How does a small protein grip a surface that is greasy in one spot and charged in the next? That is the problem posed by this target, the small ribosomal subunit protein bS6 from Actinomycetota, a component of the bacterial ribosome. The binder is a nanobody, which reaches its target mainly through three loops, CDR1, CDR2 and CDR3. Every structure and every verdict here is computed, not measured, so each statement about binding is a model's prediction. Residues are numbered sequentially along each chain.

Target sequence: MKRPYEVVLIIDSALDEETIKSTLDKTTDLVKAQGGLVGRVEKWGRKRFAYELKNRLEGYYAIVELDAEPEVVAELDRVLSITDEVLRHKIIRTPEPSSKQKAAAKSVSESVA

Starting binder sequence: QVQLVESGGGLVQAGGSLRLSCGASGTTSGIELMGWYRQASGKQRELVASITRRGRTDYADSVKGRFTISRDNAKNTVYLQMNSLKPEDTAVYYCKATVYIGYKLSDYWGQGTQVTVSS

Modelled complex:
């Protein structure tokens, strides 16, 4: 029932560090509270990727590995979509979470359409 | 536990304006998302407009440029300014609020207010 996922988060880096941390903690707390397992949390920090046109691509980047039921992931997707502090997110179902973290973050920053 | 009360509906001629208000009570925490939906007779309920805590808005294509959503976070109140009304805007308008109950998002709905636009 539970499946492995990676969540790529781009949080508004103009926010103070406490707010950035609490935004990330809320994401992981939501998963845990709904019965999911949170794996590695890779905090890339403040980044700006090369291609930026009409959207804000500068932000605090984090990759969260999790193992959760699809219903939990659907709720997380909804939460992140209405969270003002999160500029962009992408949830990817993965077979092997560790090797895909950096590629997923780059893909999110490049998908500006 | 969150209770929503709409006001401002009524009968108006085509081309006219109405302003809907919706006050939320029963919560001391911030409301994450507030919005307006409408349901015309025999149709499914559809999103009209929504606004996040920090003011990010979303509008149905059919109302863009005519309707404006706003909110007063101190009063937990959302407003819908409806200008250039058309008979097609006739519907029951429902207020919706989305809040955290613990770690989970919960949706609350008002009872609706009728808007009737006569030609």
């Amino acid at each position: 029932m539970k499946r492995p996922y990676e969540v790529v988060l781009i949080i508004d880096s103009a926010l103070d560090e406490e707010t950035i941390k609490s935004t990330l903690d809320k994401t992981t707390d939501l998963v845990k509270a709904q019965g999911g397992l949170v794996g590695r949390v890779e905090k890339w920090g403040r980044k700006r990727f090369a291609y930026e046109l009409k959207n804000r691509l500068e932000g605090y980047y984090a990759i969260v590995e999790l193992d959760a039921e699809p219903e939990v992931v659907a709720e997380l997707d909804r939460v992140l979509s209405i969270t003002d502090e999160v500029l962009r997110h992408k949830i990817i179902r993965t077979p092997e979470p560790s090797s895909k973290q950096k590629a997923a973050a780059k893909s999110v920053s490049e998908s500006v359409a | 536990q969150v209770q929503l009360v709409e006001s401002g509906g009524g009968l108006v001629q085509a081309g006219g304006s109405l302003r809907l208000s919706c006050g939320a009570s029963g919560t001391t925490s911030g409301i994450e998302l507030m919005g307006w939906y409408r349901q015309a007779s025999g149709k499914q309920r559809e999103l009209v407009a929504s606004i996040t805590r920090r003011g990010r808005t979303d509008y149905a294509d059919s109302v863009k440029g005519r309707f404006t959503i706003s909110r007063d976070n101190a009063k937990n109140t959302v407003y819908l300014q409806m200008n250039s009304l058309k008979p097609e805007d006739t519907a029951v308008y429902y207020c919706k609020a989305t809040v955290y109950i613990g770690y989970k998002l919960s949706d609350y709905w008002g009872q609706g207010t009728q808007v009737t636009v006569s030609s």

On the target, oily Ile82 and Val79 lie close to positive Arg78, and acidic Asp84 and Glu85 follow in a loop. In the starting model, the binder's Leu33 and Leu105 cover the oily part, its CDR2 arginines face the acids, and its Asp107 pairs with the target's Arg78. Each step places mutations on the incumbent, the best design so far, which is replaced only when a variant is predicted to do better.

I need a binder at least as good as the incumbent. Does the variant with R53Y and D107Y clear that bar? Arg53, in CDR2, makes a backbone hydrogen bond to the target's Asp84 and a salt bridge with its Glu85. Asp107, in CDR3, forms a salt bridge with the target's Arg78.

Result: No, it is predicted to fall far short, and the incumbent stays. The model finds no trustworthy placement, so the new contacts cannot be read. A likely reason is charge: tyrosine can replace neither salt bridge.

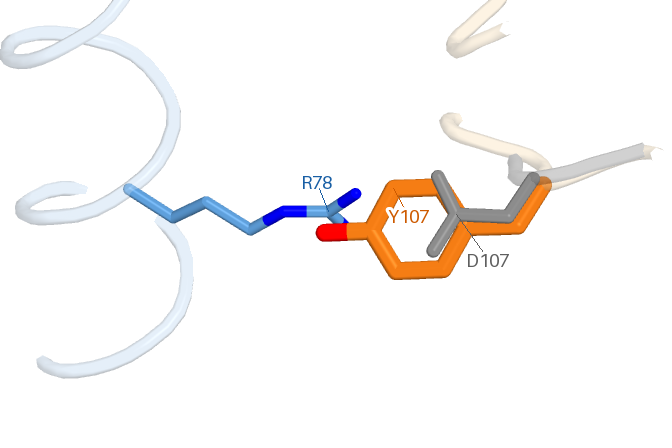
D107Y near the target's Arg78, laid onto the earlier pose, with the old side chain gray, the new one orange and the target blue. The close-ups each come from a single predicted structure, whose polar contacts are dashed; the text counts only contacts that most of the models share.

What happens to affinity for the target when L33I and G102N are introduced into the binder? Leu33, in CDR1, packs against the target's Ile82. Gly102, in CDR3, has no steady contact.

Result: Predicted affinity rises, and both mutations enter the incumbent. Ile33 now only grazes Ile82, and Asn102 still has no steady partner. Elsewhere, the binder's Glu32 comes to rest on Ile82 and its Tyr100 on the target's Leu30, while Arg56 loses a hydrogen bond to the backbone of Ser81. The added packing may outweigh that loss, but neither mutation can be credited alone.

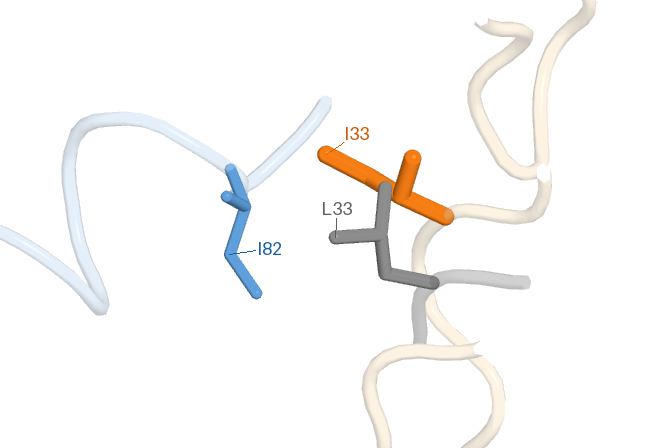
L33I beside the target's Ile82.

How would binding to the target shift if the binder took on I33L and K104R? Ile33 makes only slight contact with the target's Ile82, and Lys104, in CDR3, sits at the edge of the target's Glu75.

Result: It would probably strengthen, by the model's estimate, and the incumbent now carries Leu33, Asn102 and Arg104. Leu33 again packs on Ile82, and Arg104 lightly touches both Gln34 and Glu75. Restored oily contact is a plausible reason, though the arginine, which keeps the positive charge near Glu75, may contribute too.

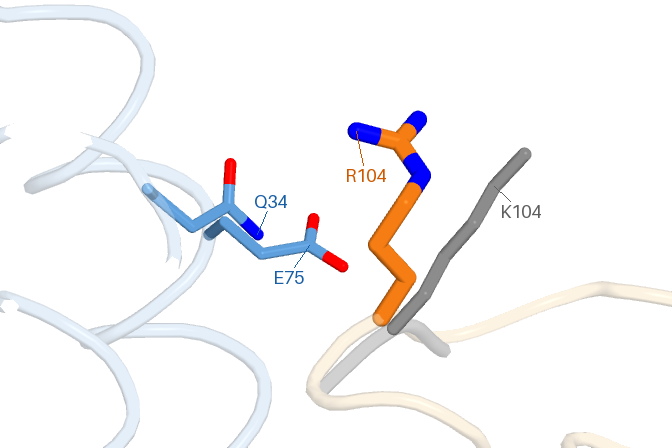
K104R beside the target's Gln34 and Glu75.

Does a variant with R56E and Y100W match or beat the incumbent? Arg56, in CDR2, now hydrogen-bonds to the backbone of the target's Thr83 and forms a salt bridge with Asp84. Tyr100, in CDR3, packs against the target's Lys26, Leu30 and Val79.

Result: No, it is predicted to fall far short, so the incumbent stays. No dependable pose emerges. The glutamate probably hurts, since it puts a negative charge where the acidic Asp84 had a positive partner. Whether tryptophan would be tolerated alone remains open.

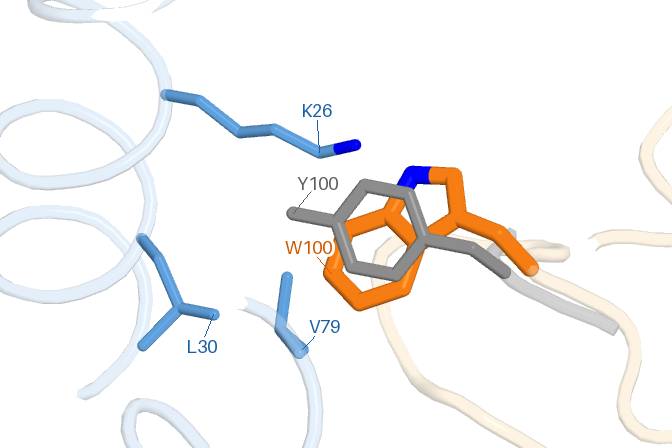
Y100W near the target's Lys26, Leu30 and Val79, laid onto the earlier pose.

What happens to affinity when R104A and S106P are introduced? Arg104 lightly touches the target's Gln34 and Glu75, and Ser106, also in CDR3, has no steady contact.

Result: Predicted affinity falls sharply, and the incumbent is unchanged. The model cannot settle on a binding arrangement. Proline is rigid and may disturb the loop, but the lost arginine could matter as well, and this pair does not separate them.

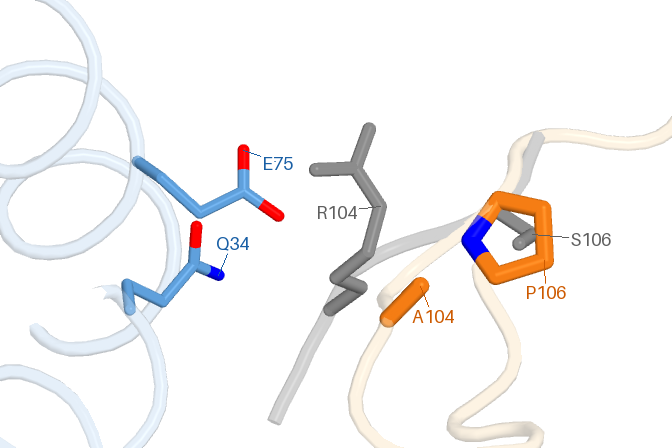
R104A and S106P near the target's Gln34 and Glu75, laid onto the earlier pose.

How would binding shift if the binder took on R53K and L105K? Arg53 makes its backbone hydrogen bond to the target's Asp84 and salt bridges with Asp84 and Glu85. Leu105, in CDR3, makes a backbone hydrogen bond to Glu75 and packs on Arg78, Val79 and Ile82.

Result: It would likely weaken, and by a large margin in the prediction; the incumbent holds. The pose is lost to confident modeling. Lysine at 53 keeps the positive charge, so the likelier trouble is at 105, where a charged side chain replaces an oily one beside Val79, Ile82 and the like-charged Arg78.

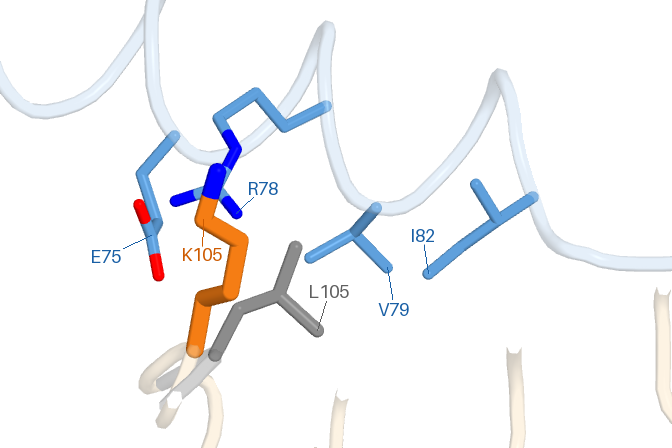
L105K near the target's Glu75, Arg78, Val79 and Ile82, laid onto the earlier pose.

Can T98I and Y103E together keep up with the incumbent? Thr98, in CDR3, lightly touches the target's Arg78 and Ile82. Tyr103 packs on Asp29, Leu30 and Ala33, and makes a backbone hydrogen bond to Gln34.

Result: No, the prediction puts the variant far behind, and it is set aside. Ile98 does pack on Ile82, and the binder's Glu32 gains a salt bridge with Lys26. But Leu105 lets go of Ile82, and Glu103 now sits against Asp29. Two negative charges side by side probably repel.

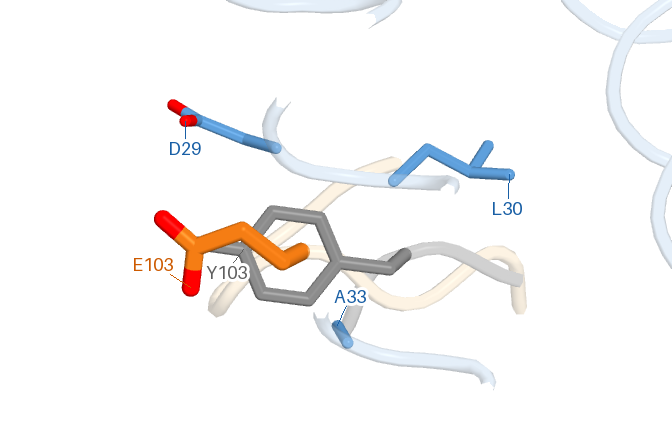
Y103E beside the target's Asp29, Leu30 and Ala33.

What happens to affinity when the binder receives E32G and L105F? Glu32, in CDR1, packs on the target's Ile82. Leu105 covers Arg78, Val79 and Ile82, with its backbone bonded to Glu75.

Result: Affinity is predicted to drop steeply, leaving the incumbent in place. The interface can no longer be modeled reliably. Phenylalanine is oily like leucine but bulkier, so size may be the difficulty, although glycine also removes the side chain that rested on Ile82.

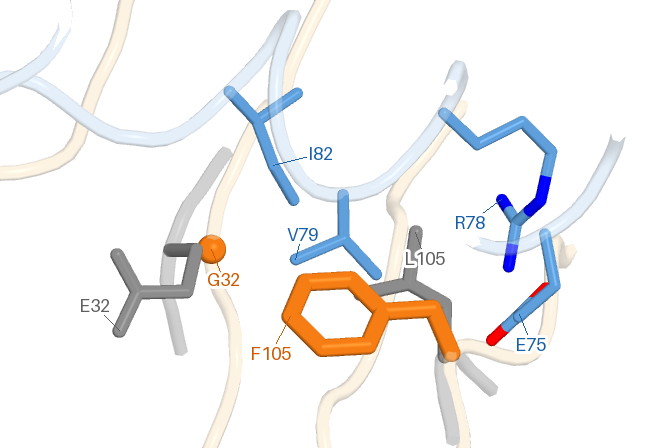
L105F and E32G near the target's Glu75, Arg78, Val79 and Ile82.

How would binding shift with T52V and L105D? Thr52, in CDR2, hydrogen-bonds to the target's Asp84. Leu105 holds the same oily and backbone contacts as before.

Result: It would likely weaken greatly, according to the model, and the incumbent remains. Again there is no reliable pose to inspect. Aspartate is charged and poorly suited to Val79 and Ile82, which probably matters here, while valine also gives up the hydroxyl that could bond to Asp84.

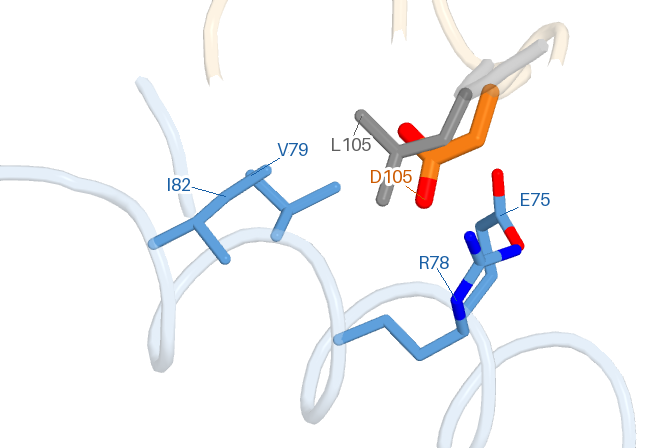
L105D near the target's Glu75, Arg78, Val79 and Ile82, laid onto the earlier pose.

Does the variant with Y100L and Y103K clear the incumbent's bar? Tyr100 packs on the target's Lys26, Leu30 and Val79; Tyr103 packs on Asp29, Leu30 and Ala33 and bonds through its backbone to Gln34.

Result: No, it is predicted to land well below. The incumbent stands, and the variant's contacts are too uncertain to describe. Both aromatic rings are gone, and their broad packing is probably missed. A positive charge near Asp29 does not make up for it.

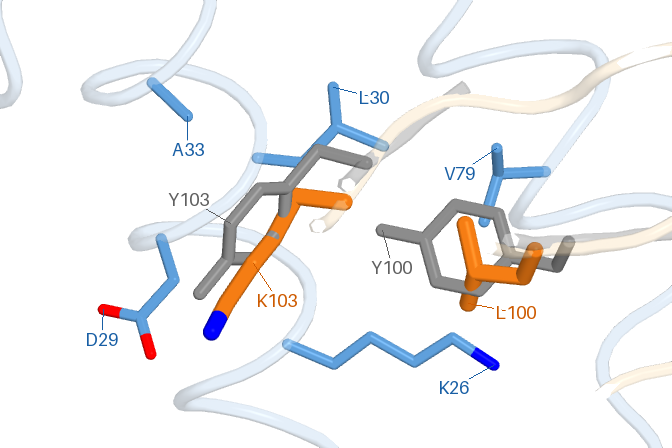
Y103K and Y100L near the target's Lys26, Asp29, Leu30, Ala33 and Val79.

What happens to affinity when Y100E and Y103R go in instead? The same two tyrosines are replaced, with the same contacts at stake, but now each new charge is opposite to a nearby one on the target: Glu100 to Lys26, Arg103 to Asp29.

Result: Predicted affinity falls by a large amount, and the incumbent is kept. The model offers no firm pose. Matching charges on paper apparently does not replace aromatic packing against Leu30 and its neighbors.

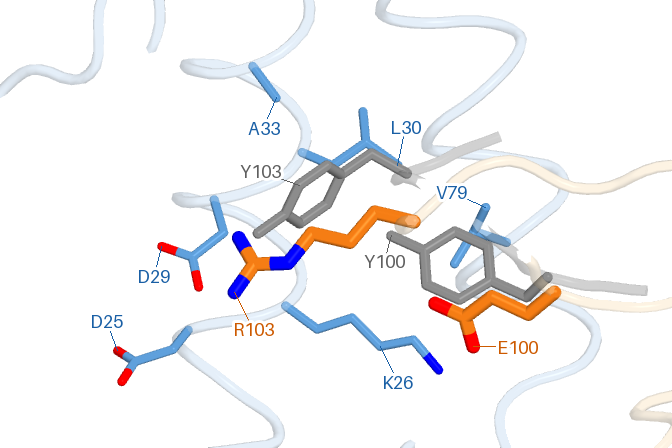
Y103R and Y100E near the target's Asp25, Lys26, Asp29, Leu30, Ala33 and Val79, laid onto the earlier pose.

How would binding shift if the binder took on R56E and T98I? Arg56 bonds to the backbone of the target's Thr83 and pairs with Asp84, while Thr98 grazes Arg78 and Ile82.

Result: It would probably weaken severely, so the incumbent is retained. Glu56 has no steady contact, and Leu33 loses its packing on Ile82. Ile98 gains packing there, and Glu32 pairs with Lys26, yet these gains do not rescue the prediction. Loss of the positive charge facing Asp84 is a likely cause.

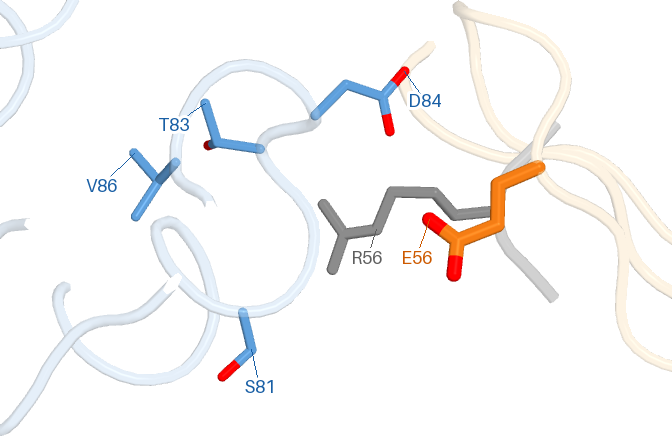
R56E near the target's Ser81, Thr83, Asp84 and Val86.

Is a binder with R54Y and R104I at least as good as the incumbent? Arg54, in CDR2, makes a backbone hydrogen bond to the target's Asp84, packs on it, and forms a salt bridge with Glu85. Arg104 lightly meets Gln34 and Glu75.

Result: No, the model places it far lower, and the incumbent continues. The new contacts cannot be trusted. Isoleucine removes the positive charge near Glu75, which may hurt, but the contacts do not show which mutation does the damage.

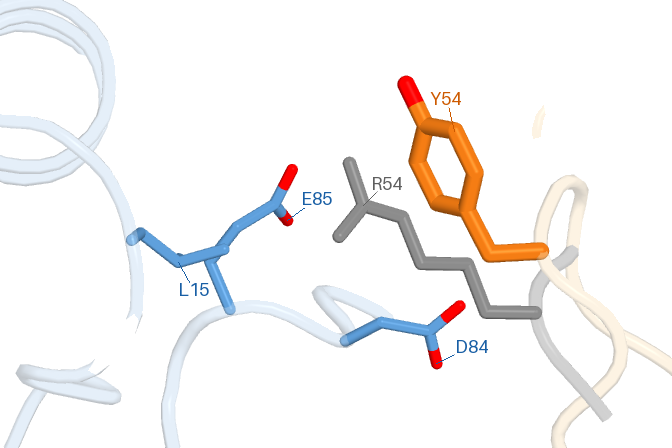
R54Y near the target's Leu15, Asp84 and Glu85.

What happens to affinity when R53I and T98Y are introduced? Arg53 bonds through its backbone to the target's Asp84 and forms salt bridges with Asp84 and Glu85. Thr98 makes light contact with Arg78 and Ile82.

Result: Affinity is predicted to fall heavily; the incumbent is untouched. No clear pose survives. Isoleucine cannot form salt bridges with the two acids, a probable cost, though the much larger tyrosine at 98 may share the blame.

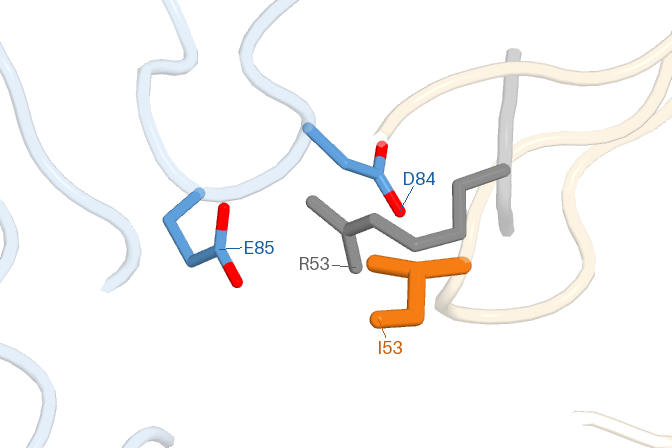
R53I near the target's Asp84 and Glu85.

How would binding shift with E32F and T98L? Glu32 packs on the target's Ile82, and Thr98 touches Arg78 and Ile82 only lightly.

Result: It would likely weaken, with a large predicted loss, and the incumbent stays. The modeled placement is unreliable. Two oily side chains near an oily Ile82 sound helpful, so polarity alone does not explain this; added bulk may crowd the site.

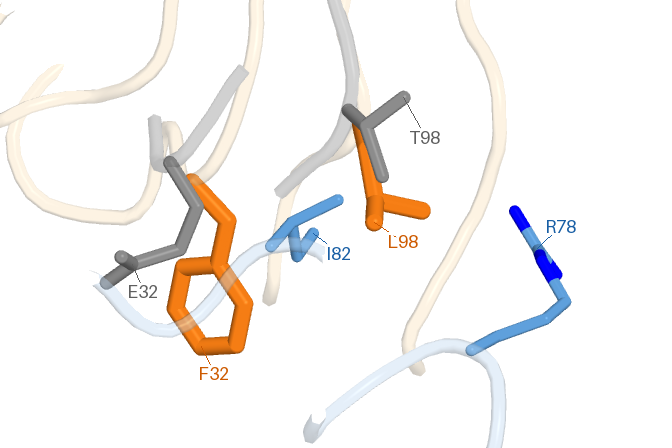
E32F and T98L near the target's Arg78 and Ile82, laid onto the earlier pose.

Does the variant with R54L and T98S clear the bar? Arg54 has its backbone hydrogen bond to the target's Asp84, packing on that residue, and a salt bridge with Glu85. Thr98 grazes Arg78 and Ile82.

Result: Yes, it is predicted to surpass the incumbent, and both mutations are carried forward. Leu54 keeps the backbone bond and the packing but gives up the salt bridge. Ser98 keeps the light touches, and Leu105 adds a backbone hydrogen bond to Arg78. The smaller serine may ease the fit, but the pair leaves credit undivided.

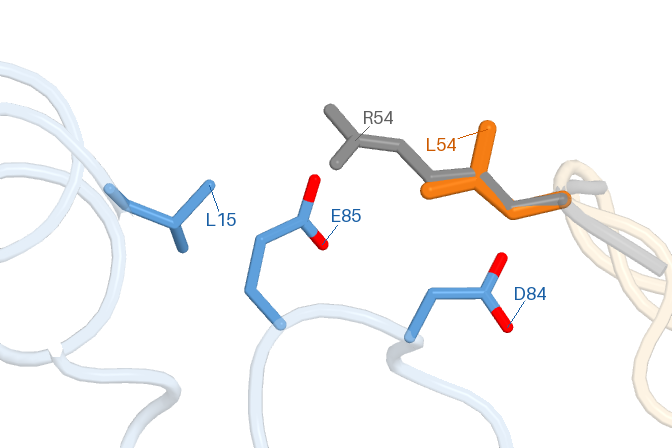
R54L near the target's Leu15, Asp84 and Glu85.

This incumbent is the best design overall, predicted to be far better than the start. It differs by R54L, T98S, G102N and K104R; position 33 is leucine again.

Final binder sequence: QVQLVESGGGLVQAGGSLRLSCGASGTTSGIELMGWYRQASGKQRELVASITRLGRTDYADSVKGRFTISRDNAKNTVYLQMNSLKPEDTAVYYCKASVYINYRLSDYWGQGTQVTVSS

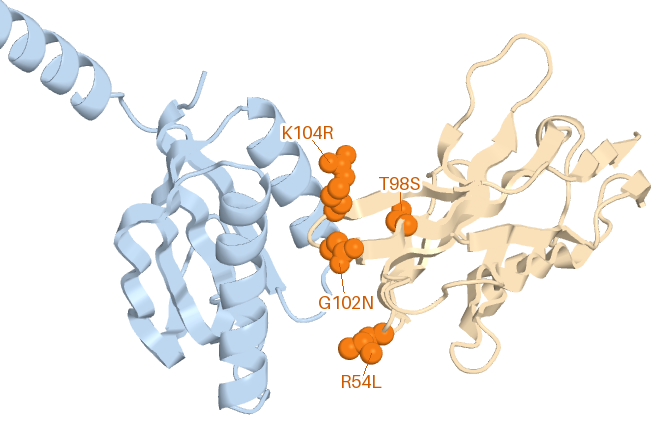
The whole final complex, with the target pale blue, the binder pale orange, and the side chains that differ from the start shown as orange spheres.

What, then, does this target want from a binder? The predictions favor leucine at 105, against Arg78, Val79 and Ile82: lysine, phenylalanine and aspartate all appear in failed pairs. They favor tyrosines at 100 and 103, where the aromatic faces cover Leu30 and its neighbors, and no replacement tried there succeeds. Leucine at 33 suits Ile82, though isoleucine also appears in an improved design.

Facing the acidic loop, arginine is favored at 53 and 56, and a negative charge at 56 is best avoided. Thr52 and Asp107 are worth keeping for their bonds to Asp84 and Arg78, on the evidence of one failed pair each. Position 54 is subtler: leucine works there without the salt bridge, so its arginine is not essential. At 98, small serine is favored over the bulkier isoleucine, leucine and tyrosine, and at 104 a positive side chain looks safer than alanine or isoleucine. Because every step changes two positions at once, these remain leanings, to be tested one mutation at a time.